The target is a CARD domain-containing protein from Percomorphaceae.

Target sequence: ELKSKGKENKQKDKNIHFVECHRAALINRVSETGAILDKLREKDLISDENYDNVRGFKTTRNQMREILKIVTTKKGKDALYEILKGMKSLRPLMSELQGSQ

Starting minibinder sequence: MKSIFEAIAENFLKFAKYASLEEIEIGKNMLISILKYIKKKANLSEDEIQDADDAITTIKIIVESLKENQ

All structures and binding effects described here are computed predictions rather than laboratory measurements.

## Variant 1

The Glu6Phe variant is predicted to be a weaker binder than the starting design, which remains the incumbent. Neither glutamate nor phenylalanine at this helix 1 position yields a reliable docking arrangement, so contacts cannot explain the decline.

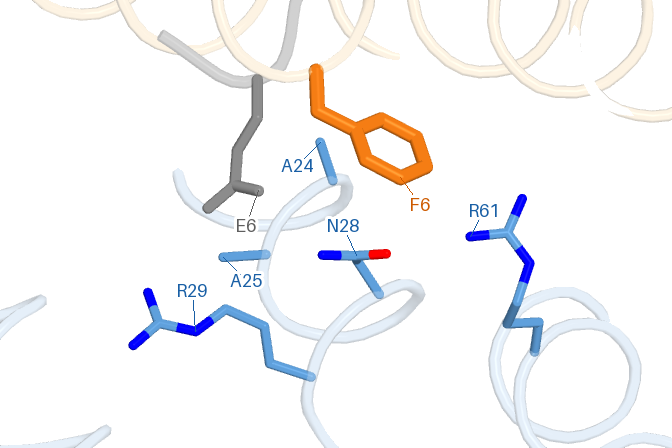
Glu6Phe is shown with target Ala24, Ala25 and Asn28, with the old side chain gray, the new one orange and target residues blue. In every panel, a dashed line is a polar contact in that particular model; the text goes by what most predictions agree on, which may be fewer bonds.

## Variant 2

With Glu6Val in place, the binder is predicted to outbind the incumbent by a wide margin, and the edit is kept. The complex now has a defined arrangement, with Val6 resting against target Ala24, Ala25 and Asn28. This patch probably suits a compact hydrophobic group better than a charged glutamate or a bulky phenylalanine.

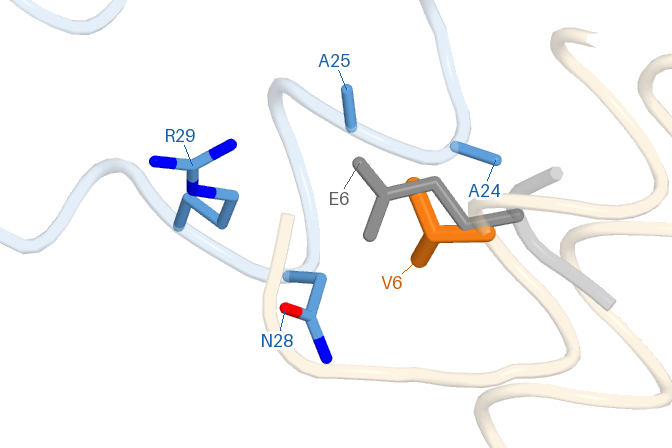
Glu6Val is shown with target Ala24, Ala25, Asn28 and Arg29.

## Variant 3

Lys17Gln seems to leave predicted affinity intact and is not adopted. The helix 1 lysine only grazes target Gln101, and glutamine is just as loosely associated with target Lys10, Asp13 and Ser100, suggesting that the charge contributes little.

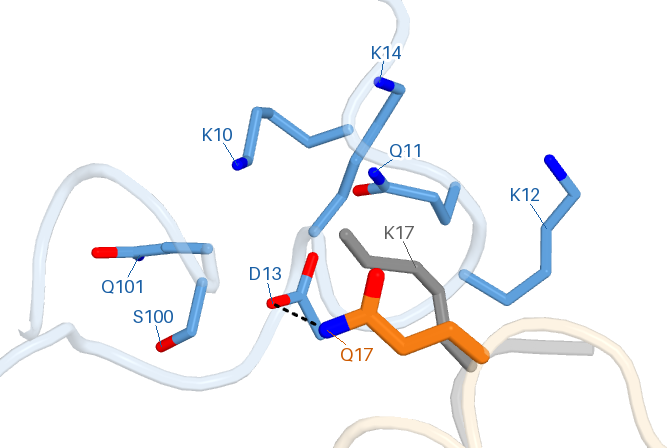
Lys17Gln is shown with target Lys10, Asp13, Ser100 and Gln101.

## Variant 4

The Asp47Tyr/Gln50Tyr/Asp51Phe variant is modelled as a far weaker binder than the incumbent and is discarded. On the incumbent's helix 3, Asp47 lies against target Arg61 with a backbone hydrogen bond, and Gln50 brushes target Arg61 and Arg65. Binder Asp51 forms a salt bridge with target Arg61 and a hydrogen bond with target Asn28. The aromatic replacements leave no reliable docking, plausibly because they add bulk and remove negative charge opposite a basic surface.

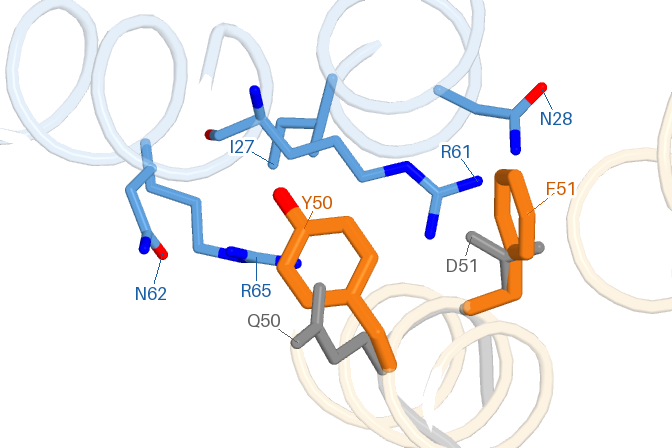
Gln50Tyr/Asp51Phe is overlaid on the earlier design's pose, with target Asn28, Arg61 and Arg65.

## Variant 5

With Asp47Thr/Leu66Glu in place, the binder is expected to underperform the incumbent, which stays. Thr47 retains only marginal contact with target Arg61, while Glu66, at the other end of helix 3, gives up leucine's packing against target Ile16. Binder Thr58 also loses its hold on target Arg23. Any of these losses could contribute.

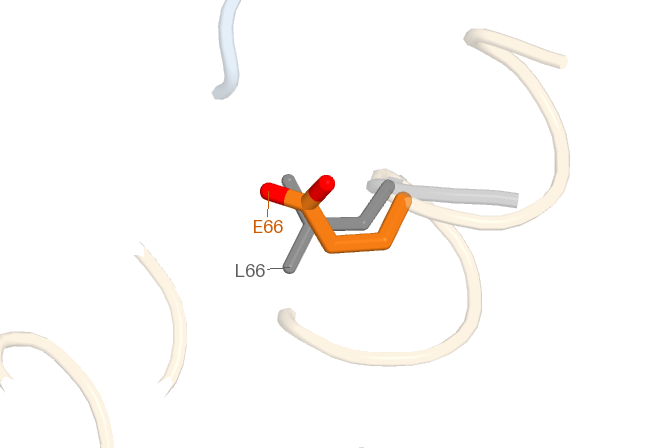
Leu66Glu is shown with the old binder overlaid on the new pose and no target residue close enough to draw.

## Variant 6

Glu10Phe/Thr58His sharply diminishes computed affinity and is dropped. On helix 1, Phe10 cannot supply glutamate's hydrogen bond to target His22. On helix 3, His58 still lies against target Arg23, but trades threonine's hydrogen bonds to that residue and the target Ala24 backbone for one to the target Glu20 backbone. The binder shifts, separating Val6 from target Ala25 and Asn28 and breaking Asp51's bond to Asn28, so the damage appears to spread beyond the edited sites.

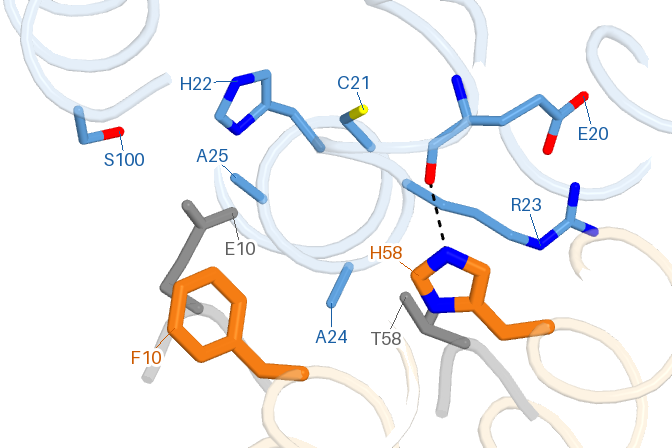
Glu10Phe/Thr58His is shown with target Glu20, His22, Arg23 and Ala24.

## Variant 7

The Asp54Met/Ser65Trp variant is predicted to bind far more weakly than the incumbent and is rejected. On helix 3, Asp54 forms salt bridges with target Arg23 and Arg65, makes a backbone hydrogen bond with Arg23 and sits against target Ile27. Binder Ser65 touches target Ile16. The variant cannot be placed reliably. Losing the carboxylate is a likely cause, although the bulky tryptophan may share responsibility.

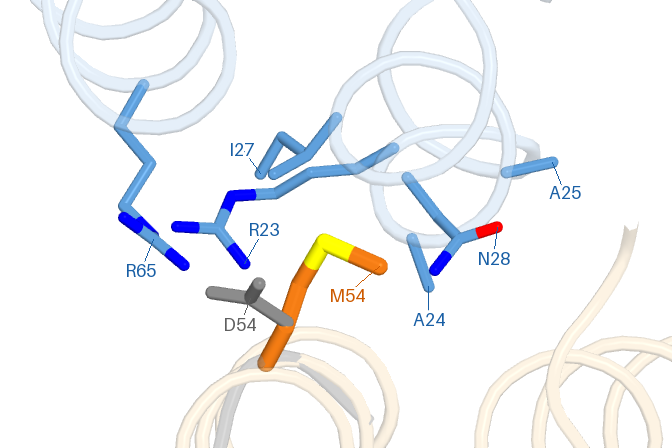
Asp54Met is overlaid on the earlier design's pose, with target Arg23, Ile27 and Arg65.

## Variant 8

With Gln70Arg in place, the binder appears to match the incumbent in modelled affinity, and Gln70 stays. Neither side chain at this terminal loop position engages the target consistently, so the added charge has no evident partner.

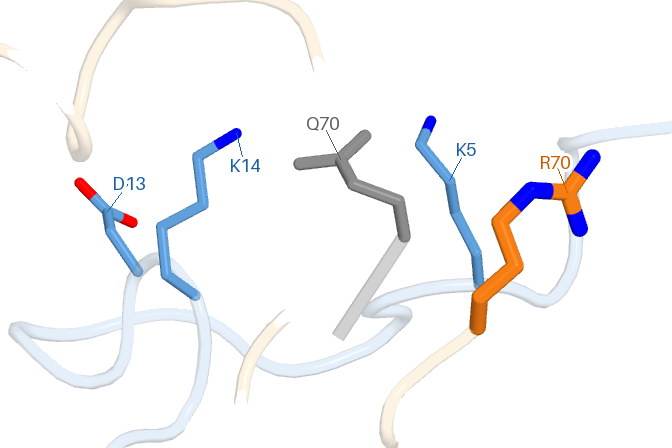
Gln70Arg is shown with target Lys5, Asp13 and Lys14.

## Variant 9

Val6Ala greatly diminishes predicted affinity, so valine is retained. Alanine lacks the branched methyl groups that valine presents to target Ala24, Ala25 and Asn28, and the docking becomes uncertain. Together with the glutamate and phenylalanine results, this suggests a narrow preference for a nonpolar side chain of intermediate size.

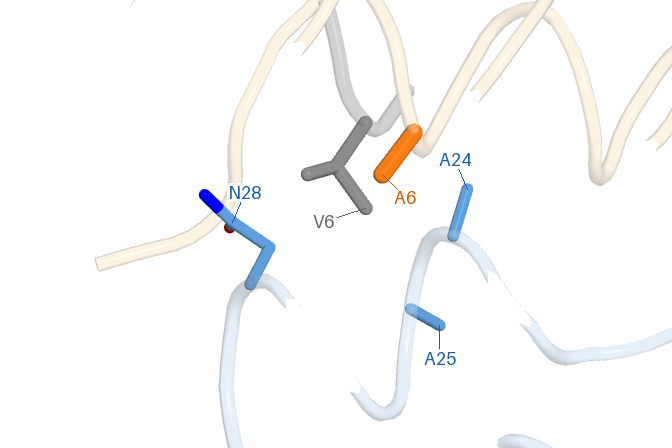
Val6Ala is shown with target Ala24, Ala25 and Asn28.

## Variant 10

The Met1Gln/Ala16Ser/Asn69Gln variant is computed to be a stronger binder than the incumbent and replaces it. Near the end of helix 3, Asn69 only skims target Asn15, whereas the longer Gln69 hydrogen bonds to the backbone of target Asp13. Gln1, in the opening loop, loses methionine's faint contacts with target Arg29 and Glu96, and position 16 on helix 1 has no lasting contact in either form. The new hydrogen bond may explain the gain, but no variant isolates it.

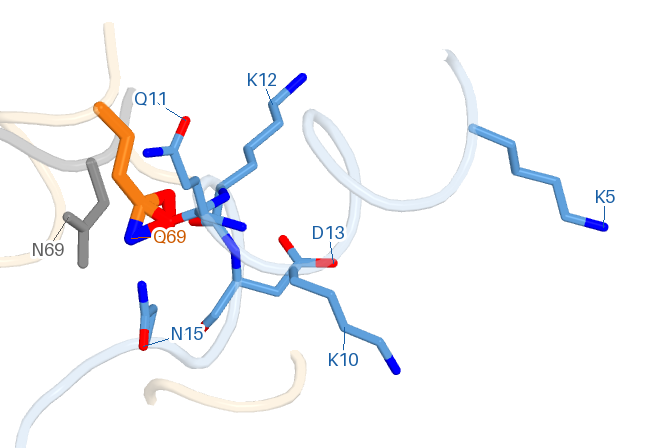
Asn69Gln is shown with target Asp13 and Asn15.

## Variant 11

With Leu13Tyr in place, the binder is predicted to match the incumbent, which stays. Leu13 on helix 1 rests on target Cys21, and tyrosine extends that packing to target Ile16 and His22. Binder Gln50 gains a hydrogen bond to target Arg65, while binder Ser65 loses target Ile16. These changes may offset one another.

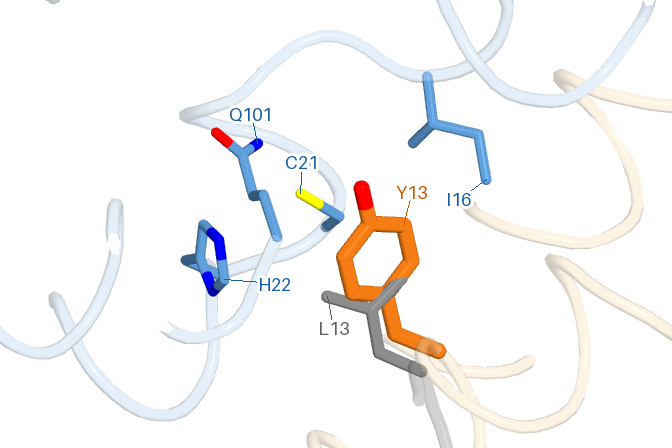
Leu13Tyr is shown with target Ile16, Cys21 and His22.

## Variant 12

Ile62Met/Ser65Arg seems to enhance predicted affinity, and both helix 3 edits are carried forward. Met62 preserves isoleucine's packing against target Ile16 and Cys21. Binder Arg65 keeps serine's contact with Ile16 and adds packing and a salt bridge with target Glu20, despite approaching the positive target Lys77. Elsewhere, Gln50 hydrogen bonds to target Arg65, and Leu66 meets target Asn15. The salt bridge is a plausible contributor, though the edits are not tested separately.

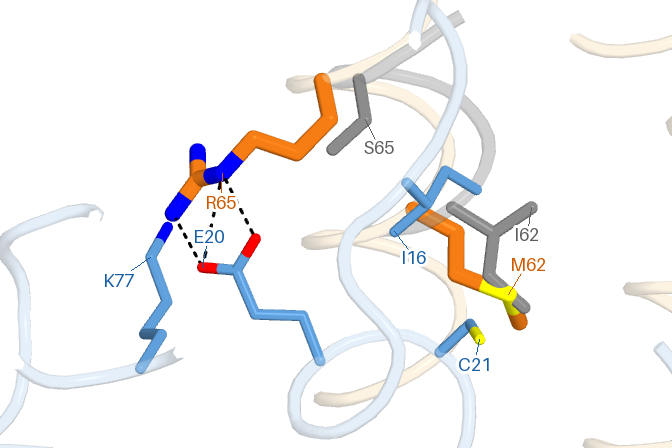
Ile62Met/Ser65Arg is shown with target Ile16, Glu20, Cys21 and Lys77.

## Variant 13

The Arg65Val/Gln69Leu variant is modelled as a much weaker binder than the incumbent and is discarded. Val65 still touches target Ile16 but cannot pair with target Glu20. Leu69 stays against target Asn15 without the hydrogen bond that Gln69 now makes to that residue's backbone. Binder Asp54 and Thr58 also lose their polar links to target Arg23. Nonpolar contact alone seems a poor substitute at this end of helix 3.

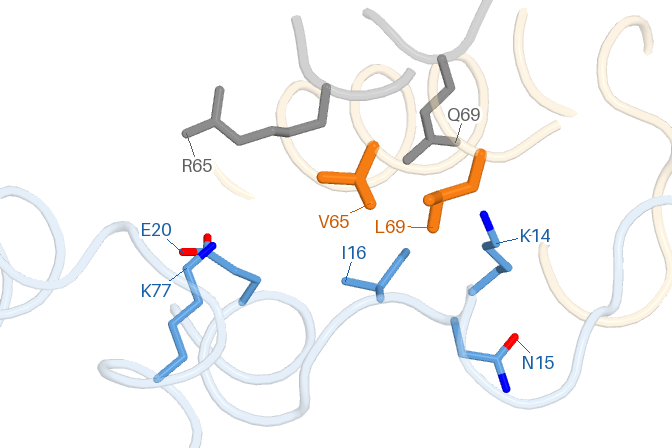
Arg65Val/Gln69Leu is shown with target Asn15, Ile16 and Glu20.

## Variant 14

With Asp51Leu/Asp54Trp in place, the binder is expected to fall far short of the incumbent, and both aspartates are retained. The edits remove the carboxylates that pair with target Arg61, Arg23 and Arg65, and no dependable bound arrangement remains. Hydrophobic groups probably leave these arginines without compensating charge.

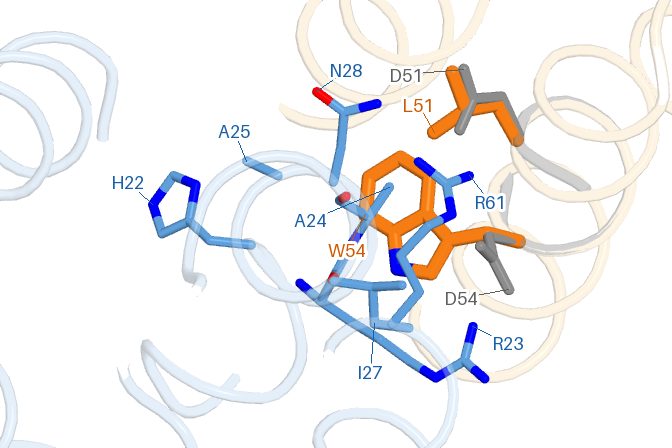
Asp51Leu/Asp54Trp is overlaid on the earlier design's pose, with target Arg23, Ile27, Asn28 and Arg61.

## Variant 15

Ile61Arg/Arg65Val greatly diminishes computed affinity and is rejected. On helix 3, Arg61 replaces isoleucine's packing against target Glu20 with a salt bridge, while Val65 gives up the existing bridge and keeps only target Ile16. Relocating the binder's arginine puts it close to target Arg23, where repulsion may undercut the new pairing.

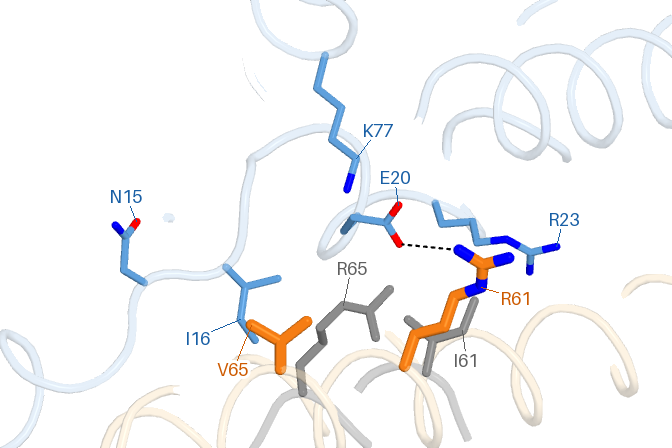
Ile61Arg/Arg65Val is shown with target Ile16, Glu20, Arg23 and Lys77.

## Variant 16

The Asp47Gln/Asp54Tyr variant is predicted to be a far weaker binder than the incumbent and is dropped. Its position on the target is unresolved. Asp47 by now only grazes target Arg61, so losing Asp54's salt bridges is the likelier cause, consistent with the methionine and tryptophan variants, although each carries a second edit.

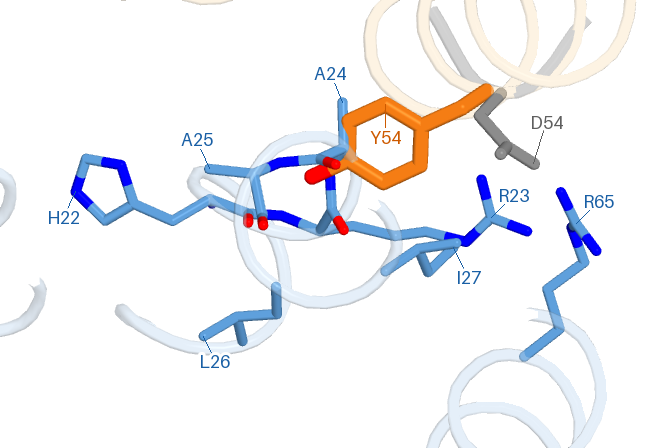
Asp54Tyr is overlaid on the earlier design's pose, with target Arg23, Ile27 and Arg65.

## Variant 17

With Asp51Glu/Ile61Glu in place, the binder is predicted to underperform the incumbent, which stays. Glu51 keeps the hydrogen bond to target Asn28 but loses the salt bridge to target Arg61, suggesting that length matters as well as charge. Binder Glu61 leaves the like-charged target Glu20 and only brushes target Arg23. Gln50's bond to target Arg65 and Asp54's bridge to target Arg23 also disappear.

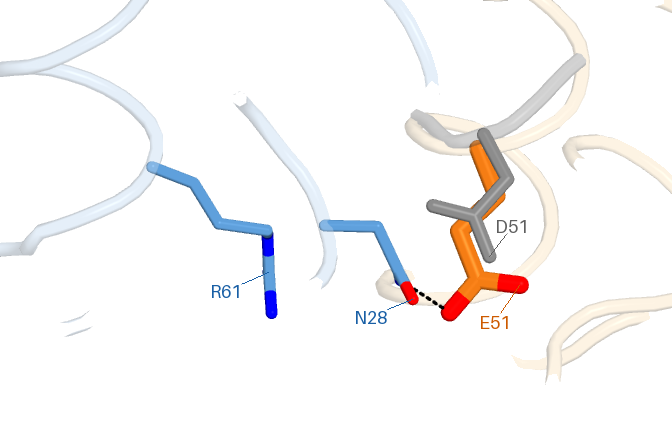
Asp51Glu is shown with target Asn28 and Arg61.

## Variant 18

Lys36Glu seems to leave modelled affinity unchanged and is not adopted. This helix 2 position makes no persistent target contact with either charge, which probably explains its tolerance.

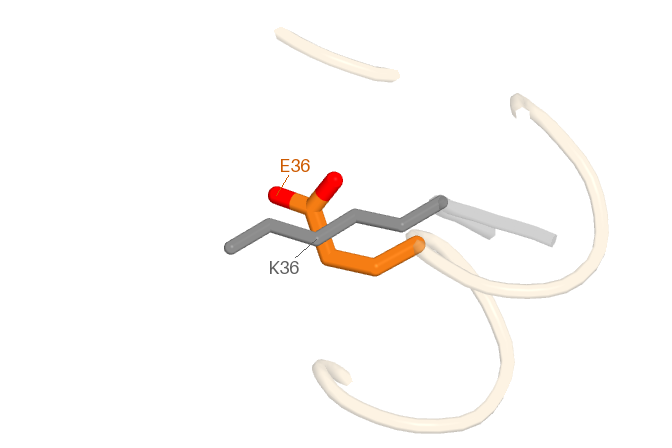
Lys36Glu is shown with no target residue near enough to draw.

## Variant 19

The Lys2Tyr/Asp51Arg variant is computed to be a weaker binder than the incumbent and is discarded. In the opening loop, Lys2 pairs with target Glu96 despite the nearby target Arg29, whereas Tyr2 finds no lasting partner. Arg51 still hydrogen bonds to target Asn28, but faces target Arg61 with a like charge instead of a salt bridge. Gln50's bond to target Arg65 and Leu66's contact with target Asn15 are also lost. Poorer charge matching at both sites may account for the decline.

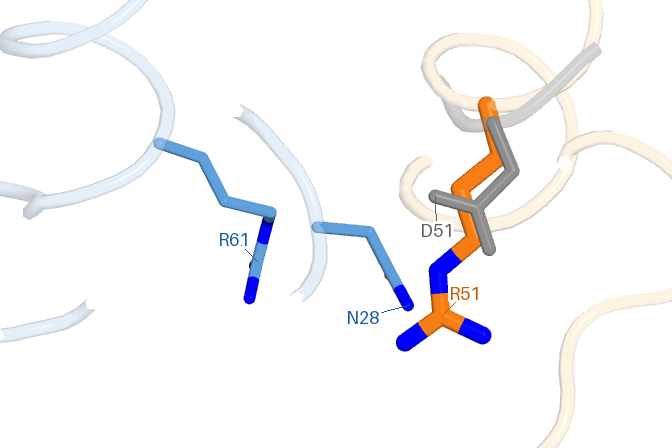
Asp51Arg is shown with target Asn28 and Arg61.

## Final design and target preferences

The best design overall is variant 12, which carries Met1Gln/Glu6Val/Ala16Ser/Ile62Met/Ser65Arg/Asn69Gln. It has a confidently modelled interface and is predicted to bind far better than the starting design.

Final sequence: QKSIFVAIAENFLKFSKYASLEEIEIGKNMLISILKYIKKKANLSEDEIQDADDAITTIKIMVERLKEQQ

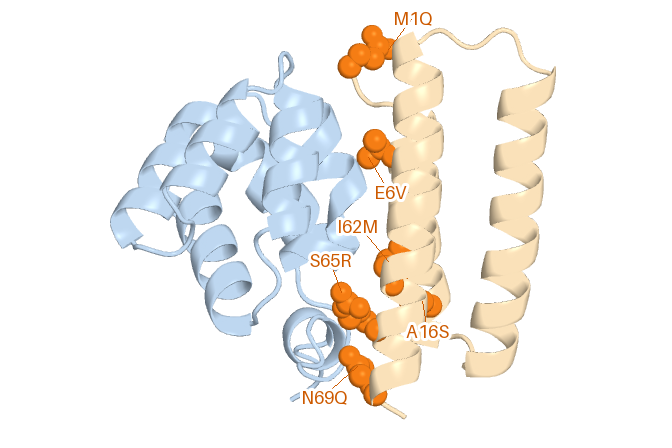
The final complex is shown with the target pale blue, the binder pale orange and side chains that differ from the start as orange spheres.

The predictions favor an interface carried by binder helices 1 and 3. On helix 1, the clearest preference is for valine at position 6, against target Ala24, Ala25 and Asn28. On helix 3, they favor short acidic side chains at 51 and 54, facing target Arg23, Arg61 and Arg65, with Thr58 hydrogen bonding nearby. Farther along, they favor nonpolar packing at 61, 62 and 66, an arginine at 65 that reaches target Glu20, and a glutamine at 69 that bonds to the target backbone. These helix 3 preferences are inferred from combined edits.

The predictions disfavor alanine, phenylalanine or glutamate at binder position 6, hydrophobic replacements for Asp51 and Asp54, and positive charge at 51 or 61 beside the target's arginines. The edits tried at 13, 17, 36 and 70 offer no clear predicted gain.